Engineer: The target is uL23, a protein of the large ribosomal subunit from Hydrogenobaculum sp., and the binder is a nanobody.

Target sequence: MRAPEEVIIRPIITEKTNRLMEDLNKYVFEVHKDANKHEIKHAVEKLFGVKVKAVNTLYARPRVKRTITRRGRVYGATRGYKKAIITLDKNSKIDFMSL

Starting nanobody: QVQLVESGGGLVQPGGSLRLSCAASGFTFDDSNFDALGWFRQAPGQGLEAVAAIFLESGFLYYADSVKGRFTISRDNSKNTLYLQMNSLRAEDTAVYYCAALRYSIRSGRIIDFYWGQGTLVTVSS

A model of the two together, with the target as the first chain:
């Protein structure tokens, strides 16, 4: 089993995800591509001392970019990553702005 | 090396305004590994409180409930400077205000790493 710090990579904090946190007690993280929902639940509970009610995962596929330069065609891609949407129990919360 | 220098604090009457500035060096706002830039404050006998932040990738602006509608965070990338416009100041806004650069770091056993300035004192008093 992966260490919690290997499973949870970083929080994703945007206007939309902030509304999920405020309105629905849902938190969005980038997670290890091979992590399953059990590992993700365990990692969040261990790292933040909270009770997880549900985990939903999705994978954002890489996009291929093609750029034409004076030297020819250059290919690049955005990196694909796995997201997890974590619903916490009503008595738990995470504050990313606390020390 | 990362440095943050706050200025603009002082004595102001209730209802007044101040603008805080934070000059950054050792990194640029356009090209950094920081996740957010923000303002924190510490009132006498109190812990640190997050006041406002700009999340650099998304552009999301965070404000504490106690300052919403009164304070405005902004930045000027050409001057590498972060600002906090404070309007309608109240006695409870009296604190040392710190500029911070924030990076989320779960690998270090911490959720957030901070780089801090020395602070600037704001006193709201008659």
């Amino acid at each position: 089993m992966r260490a919690p710090e290997e499973v949870i990579i970083r929080p994703i904090i945007t206007e939309k995800t902030n509304r999920l946190m405020e309105d629905l007690n849902k938190y969005v993280f980038e997670v290890h591509k091979d992590a399953n929902k059990h590992e993700i639940k365990h990692a969040v509970e261990k790292l933040f001392g909270v009770k997880v009610k549900a985990v939903n995962t999705l994978y954002a596929r890489p996009r291929v970019k093609r750029t034409i330069t004076r030297r020819g065609r250059v290919y690049g891609a955005t990196r694909g990553y796995k997201k997890a949407i974590i619903t916490l129990d009503k008595n738990s919360k995470i504050d990313f702005m606390s020390l | 090396q990362v440095q943050l220098v706050e200025s603009g604090g002082g004595l102001v009457q209730p209802g007044g305004s101040l603008r805080l500035s934070c000059a950054a060096s050792g990194f640029t706002f356009d090209d950094s590994n920081f996740d957010a830039l923000g303002w924190f404050r510490q009132a006498p006998g109190q812990g640190l409180e997050a006041v406002a932040a700009i999340f650099l990738e998304s552009g999301f602006l965070y404000y504490a409930d106690s300052v919403k509608g009164r304070f405005t965070i902004s930045r000027d990338n050409s001057k590498n400077t972060l600002y906090l416009q404070m309007n309608s100041l109240r006695a409870e806004d009296t604190a040392v205000y710190y500029c911070a650069a924030l990076r989320y770091s779960i690998r270090s056993g911490r959720i957030i790493d901070f780089y801090w300035g020395q602070g600037t004192l704001v006193t709201v008093s008659s």

Where is the site, and what covers it?

Analyst: Numbering runs sequentially along each chain, without an antibody scheme. The site combines the target's stretch from Ile8 to Asn18, its helix residues Leu47 and Phe48, and a C-terminal loop bearing Phe96, Met97 and Leu99. The binder's CDR2 lies mostly along the first stretch, CDR3 reaches all three parts, and framework residues meet the C-terminal loop.

Structures and outcomes here are computed rather than measured, with each effect drawn from a comparison of predicted interfaces. Each candidate is judged against the template, the best design so far.

Engineer: What does I111L, in CDR3, do?

Analyst: Predicted affinity is about the same, so the template stays. The binder's Ile111 rests against the target's Phe48 and Phe96, whereas leucine meets the target's Met97. One hydrophobic contact may roughly make up for the others.

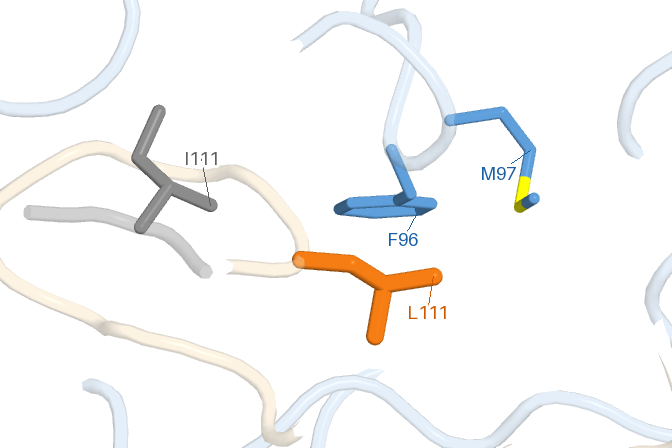
I111L beside target Phe96 and Met97, with the old binder laid onto the new pose, the old side chain gray, the new one orange and target residues blue. The close-ups each come from a single predicted structure, whose polar contacts are dashed; some don't hold up in repeat predictions, and the text doesn't count them.

Engineer: And Y104M, in the same loop?

Analyst: That swap is expected to hurt badly. The binder's Tyr104 lies against the target's Pro11 and Ile13, and with methionine the complex has no reliable predicted arrangement. Aromatic rings often stack well on proline, and a flexible chain may be a poor substitute.

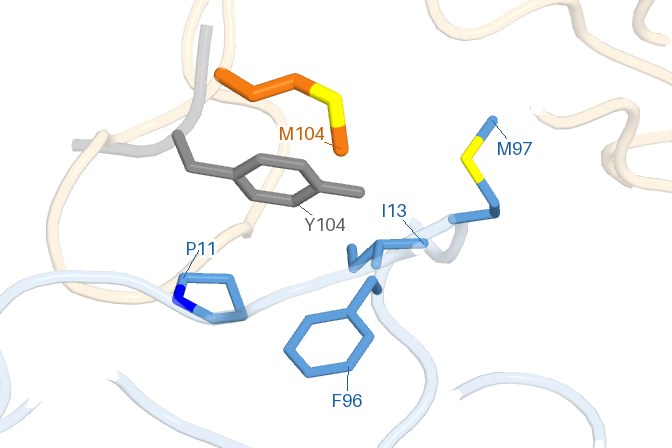
Y104M with target Pro11, Ile13, Phe96 and Met97.

Engineer: How does F60L fare in CDR2?

Analyst: Predicted affinity is much lower. The binder's Phe60 spans the target's Ile13, Thr14, Glu15 and Asn18, where a loop runs into a helix. The leucine candidate cannot be placed with confidence, so its contacts are unknown. Leucine is hydrophobic too, but perhaps too small to cover that surface.

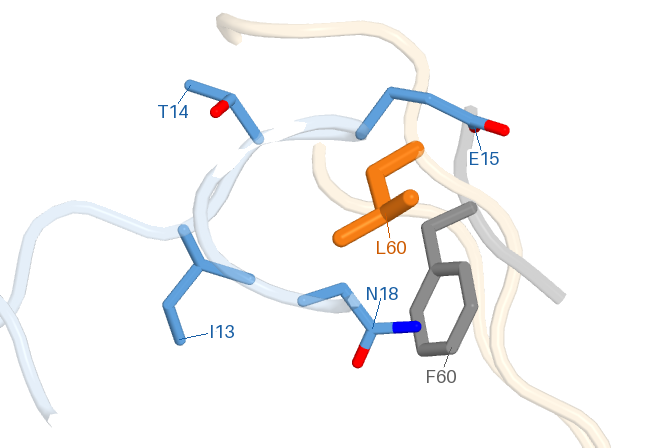
F60L with target Ile13, Thr14, Glu15 and Asn18.

Engineer: Back in CDR3, what about Y104H?

Analyst: It is expected to hurt a great deal. Tyrosine's packing against the target's Pro11 and Ile13 gives way to an uncertain binding mode. Histidine is aromatic, but smaller and more polar, which suggests that a ring alone is not enough.

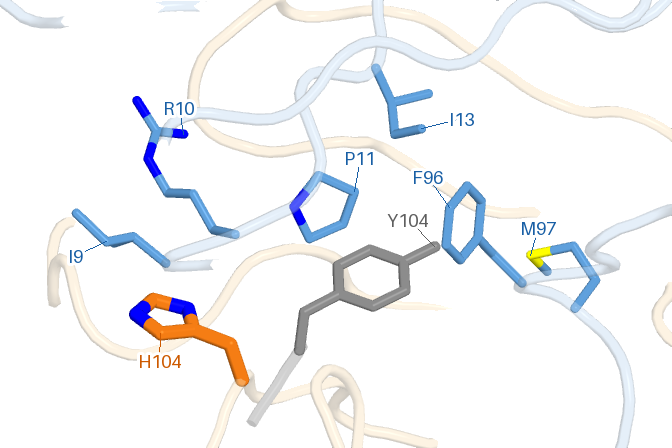
Y104H among target Ile9, Arg10, Pro11, Ile13, Phe96 and Met97.

Engineer: What happens with F60H?

Analyst: Predicted affinity is far lower, and no trustworthy pose emerges. Histidine keeps a flat ring and leucine keeps the hydrophobicity, yet neither replaces the binder's Phe60. The target's surface from Ile13 to Asn18 may need both properties together.

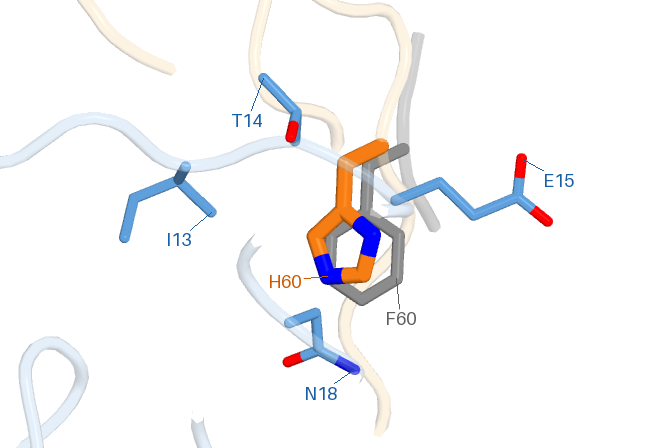
F60H beside target Ile13, Thr14, Glu15 and Asn18.

Engineer: And F55K, also in CDR2?

Analyst: This is expected to hurt severely. The binder's Phe55 sits against the target's Ile13, while the lysine candidate has no dependable placement. A charged side chain is plausibly a poor partner for that nonpolar residue.

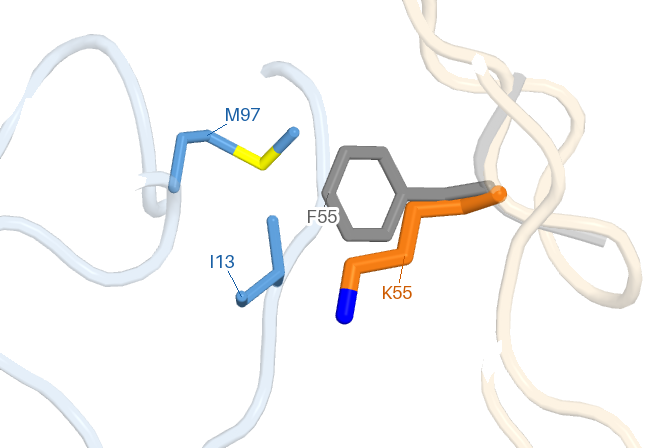
F55K near target Ile13 and Met97, with the variant laid onto the earlier design's pose.

Engineer: What does F55I give?

Analyst: Much lower predicted affinity. The model is too uncertain to say whether isoleucine inherits the ring's contact with the target's Ile13. Since isoleucine is nonpolar, charge cannot be the whole difficulty at this position.

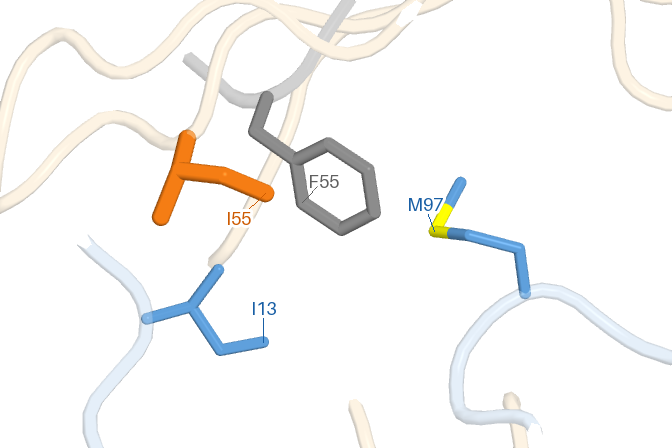
F55I with target Ile13 and Met97.

Engineer: How about F55L?

Analyst: It too is expected to hurt greatly, and the binder's position is again unresolved. Leucine branches farther from the backbone than isoleucine, but neither shape seems to stand in for phenylalanine against the target's Ile13.

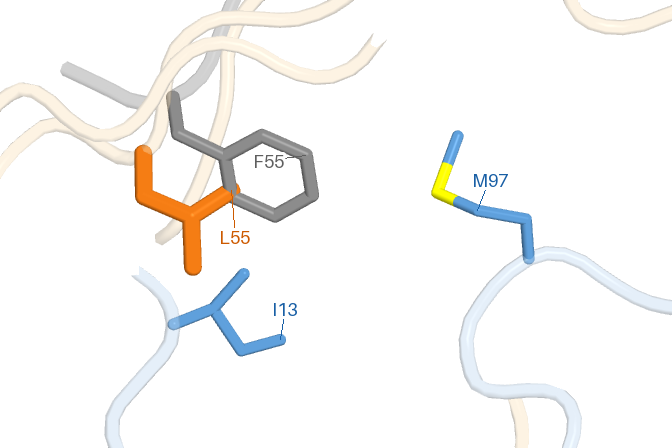
F55L beside target Ile13 and Met97.

Engineer: And F55A?

Analyst: Predicted affinity is far lower. Alanine removes the ring that meets the target's Ile13, and no convincing complex results. Taken together, these swaps suggest that binder position 55 needs a large, flat, nonpolar side chain.

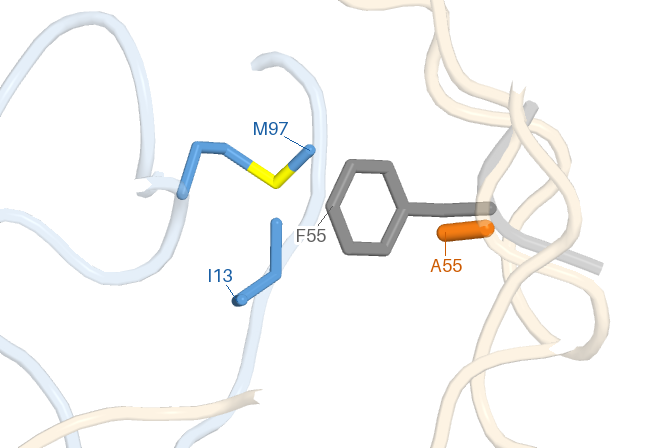
F55A near target Ile13 and Met97.

Engineer: What is the outcome for Y104R in CDR3?

Analyst: It is expected to hurt heavily, so the starting design is still the template. Tyrosine covers the target's Pro11 and Ile13, but arginine's contacts cannot be assigned reliably. Its flexibility, or its positive charge near the target's Arg10, could be unfavorable.

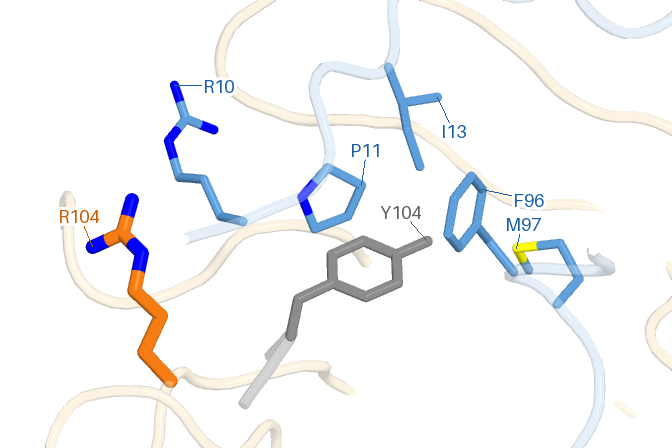
Y104R with target Arg10, Pro11, Ile13, Phe96 and Met97, the variant laid onto the earlier design's pose.

Engineer: And Y104W?

Analyst: Predicted affinity is higher, and this candidate becomes the template. Where tyrosine meets the target's Pro11 and Ile13, tryptophan meets its Arg10, Pro11 and Phe96. The broader ring may cover the strand better. With methionine, histidine and arginine all faring poorly, the position appears to favor a large aromatic face.

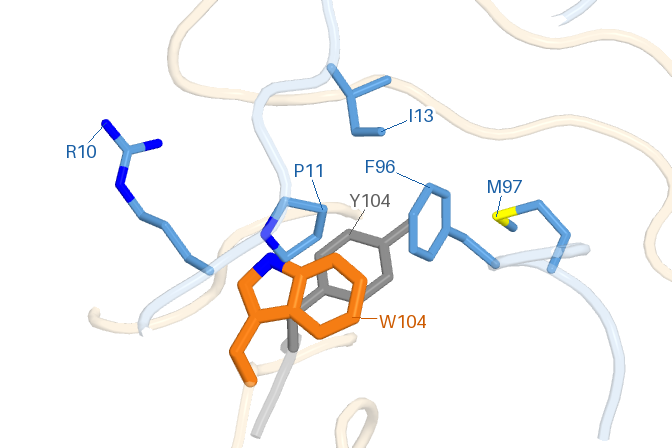
Y104W among target Arg10, Pro11, Ile13, Phe96 and Met97.

Engineer: With Y104W carried forward, what does S58T do in CDR2?

Analyst: It is expected to hurt. Like the binder's Ser58, threonine hydrogen-bonds to the backbone of the target's Ile13 and lies against its Thr14. The contacts are unchanged and do not explain the loss.

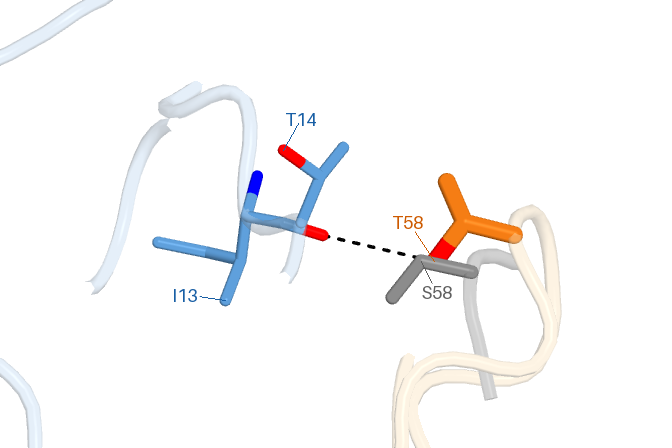
S58T with target Ile13 and Thr14.

Engineer: How does F55L fare on this template?

Analyst: Predicted affinity is again much lower, though now there is a pose to interpret. Here the binder's Phe55 touches both Ile13 and Met97 of the target. Leucine keeps only Ile13, and the binder's framework Ala50 also loses its contact with Met97. The ring may therefore bridge two parts of the site and help seat the target's C-terminal loop.

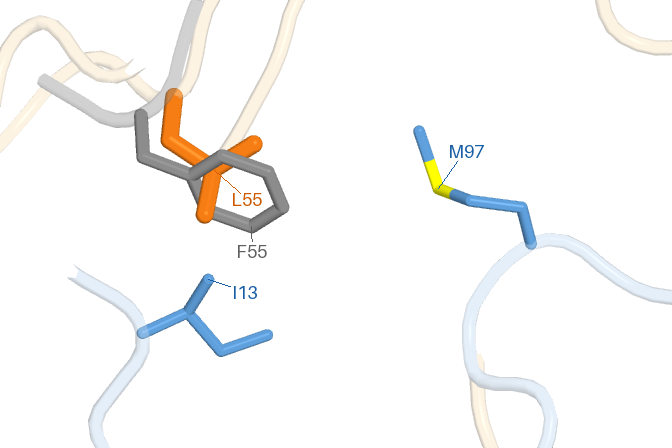
F55L with target Ile13 and Met97.

Engineer: What about S58F?

Analyst: Predicted affinity is essentially unchanged, and the template keeps serine. Phenylalanine gives up the hydrogen bond to the target's Ile13 backbone but still leans on its Thr14. That bond appears replaceable, perhaps because packing by the ring compensates.

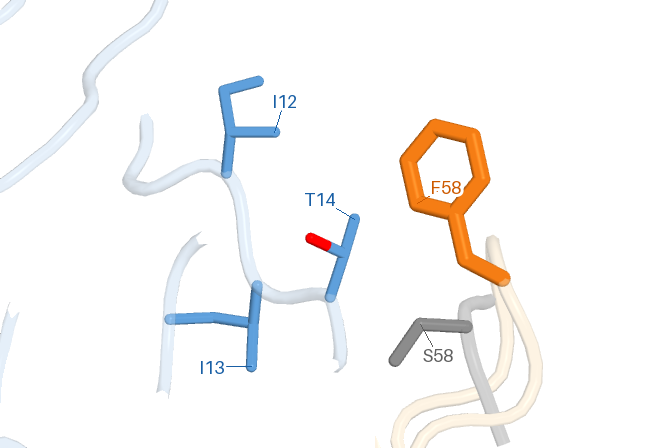
S58F beside target Ile12, Ile13 and Thr14.

Engineer: And I111N, in CDR3?

Analyst: This candidate has lower predicted affinity. In the current template the binder's Ile111 contacts the target's Phe48, and asparagine does too, so the contacts alone give no reason. A polar amide probably suits this hydrophobic area less well, which would also fit leucine being tolerated earlier.

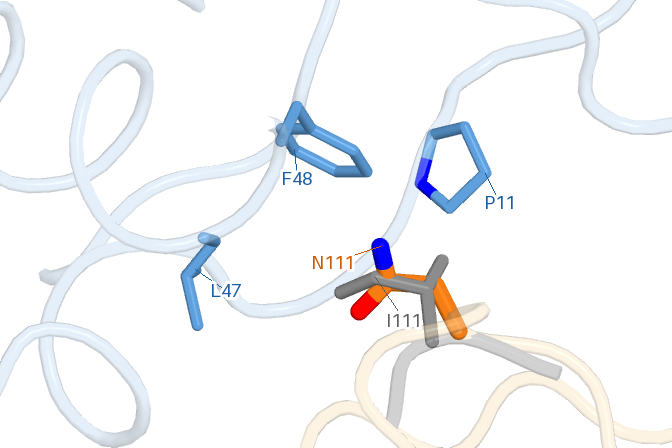
I111N with target Pro11, Leu47 and Phe48.

Engineer: What comes of S58N?

Analyst: It is expected to hurt sharply. Asparagine retains serine's hydrogen bond to the target's Ile13 backbone but loses the packing against its Thr14. Threonine and phenylalanine both keep that packing and fare better than asparagine, so it may matter. The hydrogen bond alone is evidently not sufficient.

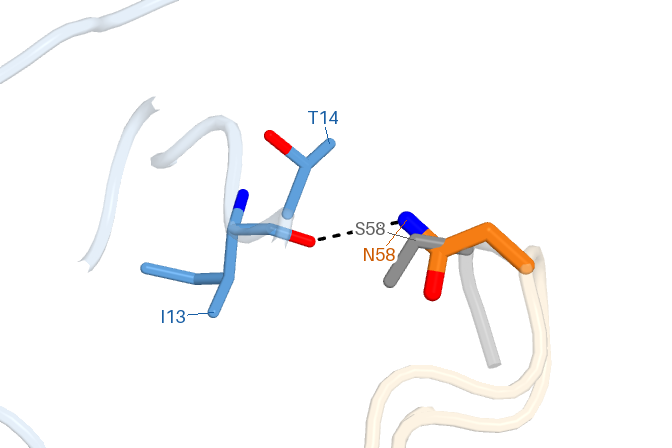
S58N near target Ile13 and Thr14.

Engineer: How does I112Y do in CDR3?

Analyst: It is expected to help, and it joins the template. The binder's Ile112 only grazes the target's Phe96 and Met97, whereas tyrosine settles against its terminal Leu99. Elsewhere, the binder's Ile106 gains contact with the target's Arg10, and the binder's Trp104 loses the target's Phe96. Fuller burial of Leu99 is a plausible reason for the gain, though those shifts may contribute.

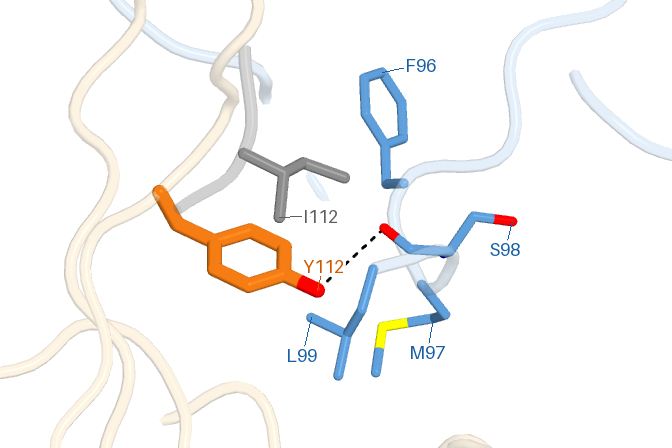
I112Y with target Phe96, Met97, Ser98 and Leu99.

Engineer: Which design is best overall?

Analyst: The one carrying Y104W/I112Y. Its predicted affinity is much higher than the starting design's, and its interface is modelled with moderate confidence.

Final sequence: QVQLVESGGGLVQPGGSLRLSCAASGFTFDDSNFDALGWFRQAPGQGLEAVAAIFLESGFLYYADSVKGRFTISRDNSKNTLYLQMNSLRAEDTAVYYCAALRWSIRSGRIYDFYWGQGTLVTVSS

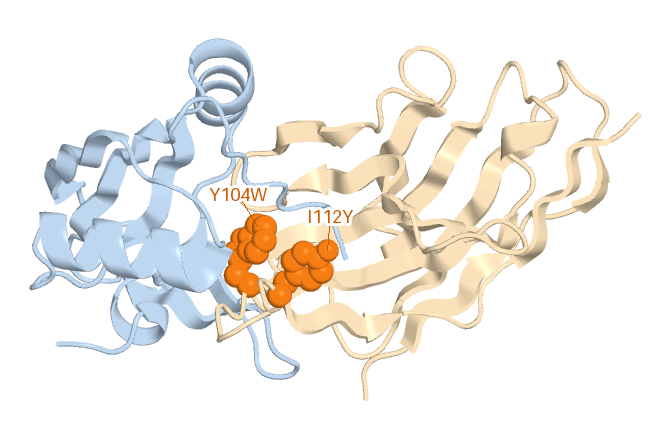
The whole final complex, with the target pale blue, the binder pale orange and the Y104W/I112Y side chains as orange spheres.

Engineer: So what does this target want from a binder?

Analyst: The predictions favor broad aromatic side chains over a largely nonpolar site. In CDR2, that means Phe55 across the target's Ile13 and Met97, and Phe60 over its Ile13, Thr14, Glu15 and Asn18. In CDR3, it means Trp104, which in the final model meets the target's Arg10, Pro11 and Ile13, and Tyr112 against its Leu99. Binder position 111, near the target's Phe48 and Phe96, appears to prefer a hydrophobic residue. Binder position 58 accepts serine or phenylalanine against the target's Thr14.

Other modelled contacts are untested by any swap. The binder's Phe40, Leu48, Phe114 and Trp116 surround the target's Leu99, while the binder's Ala50 and Tyr62 meet Met97. The binder's Glu57 forms a salt bridge with the target's Arg10, binder Ile106 lies against target Arg10, Pro11 and Leu47, and binder Ser108 makes a backbone hydrogen bond to target Glu5.

In the binder, the predictions disfavor trading the rings at 55, 60 and 104 for smaller, aliphatic or charged side chains, as well as asparagine at 111 and threonine or asparagine at 58.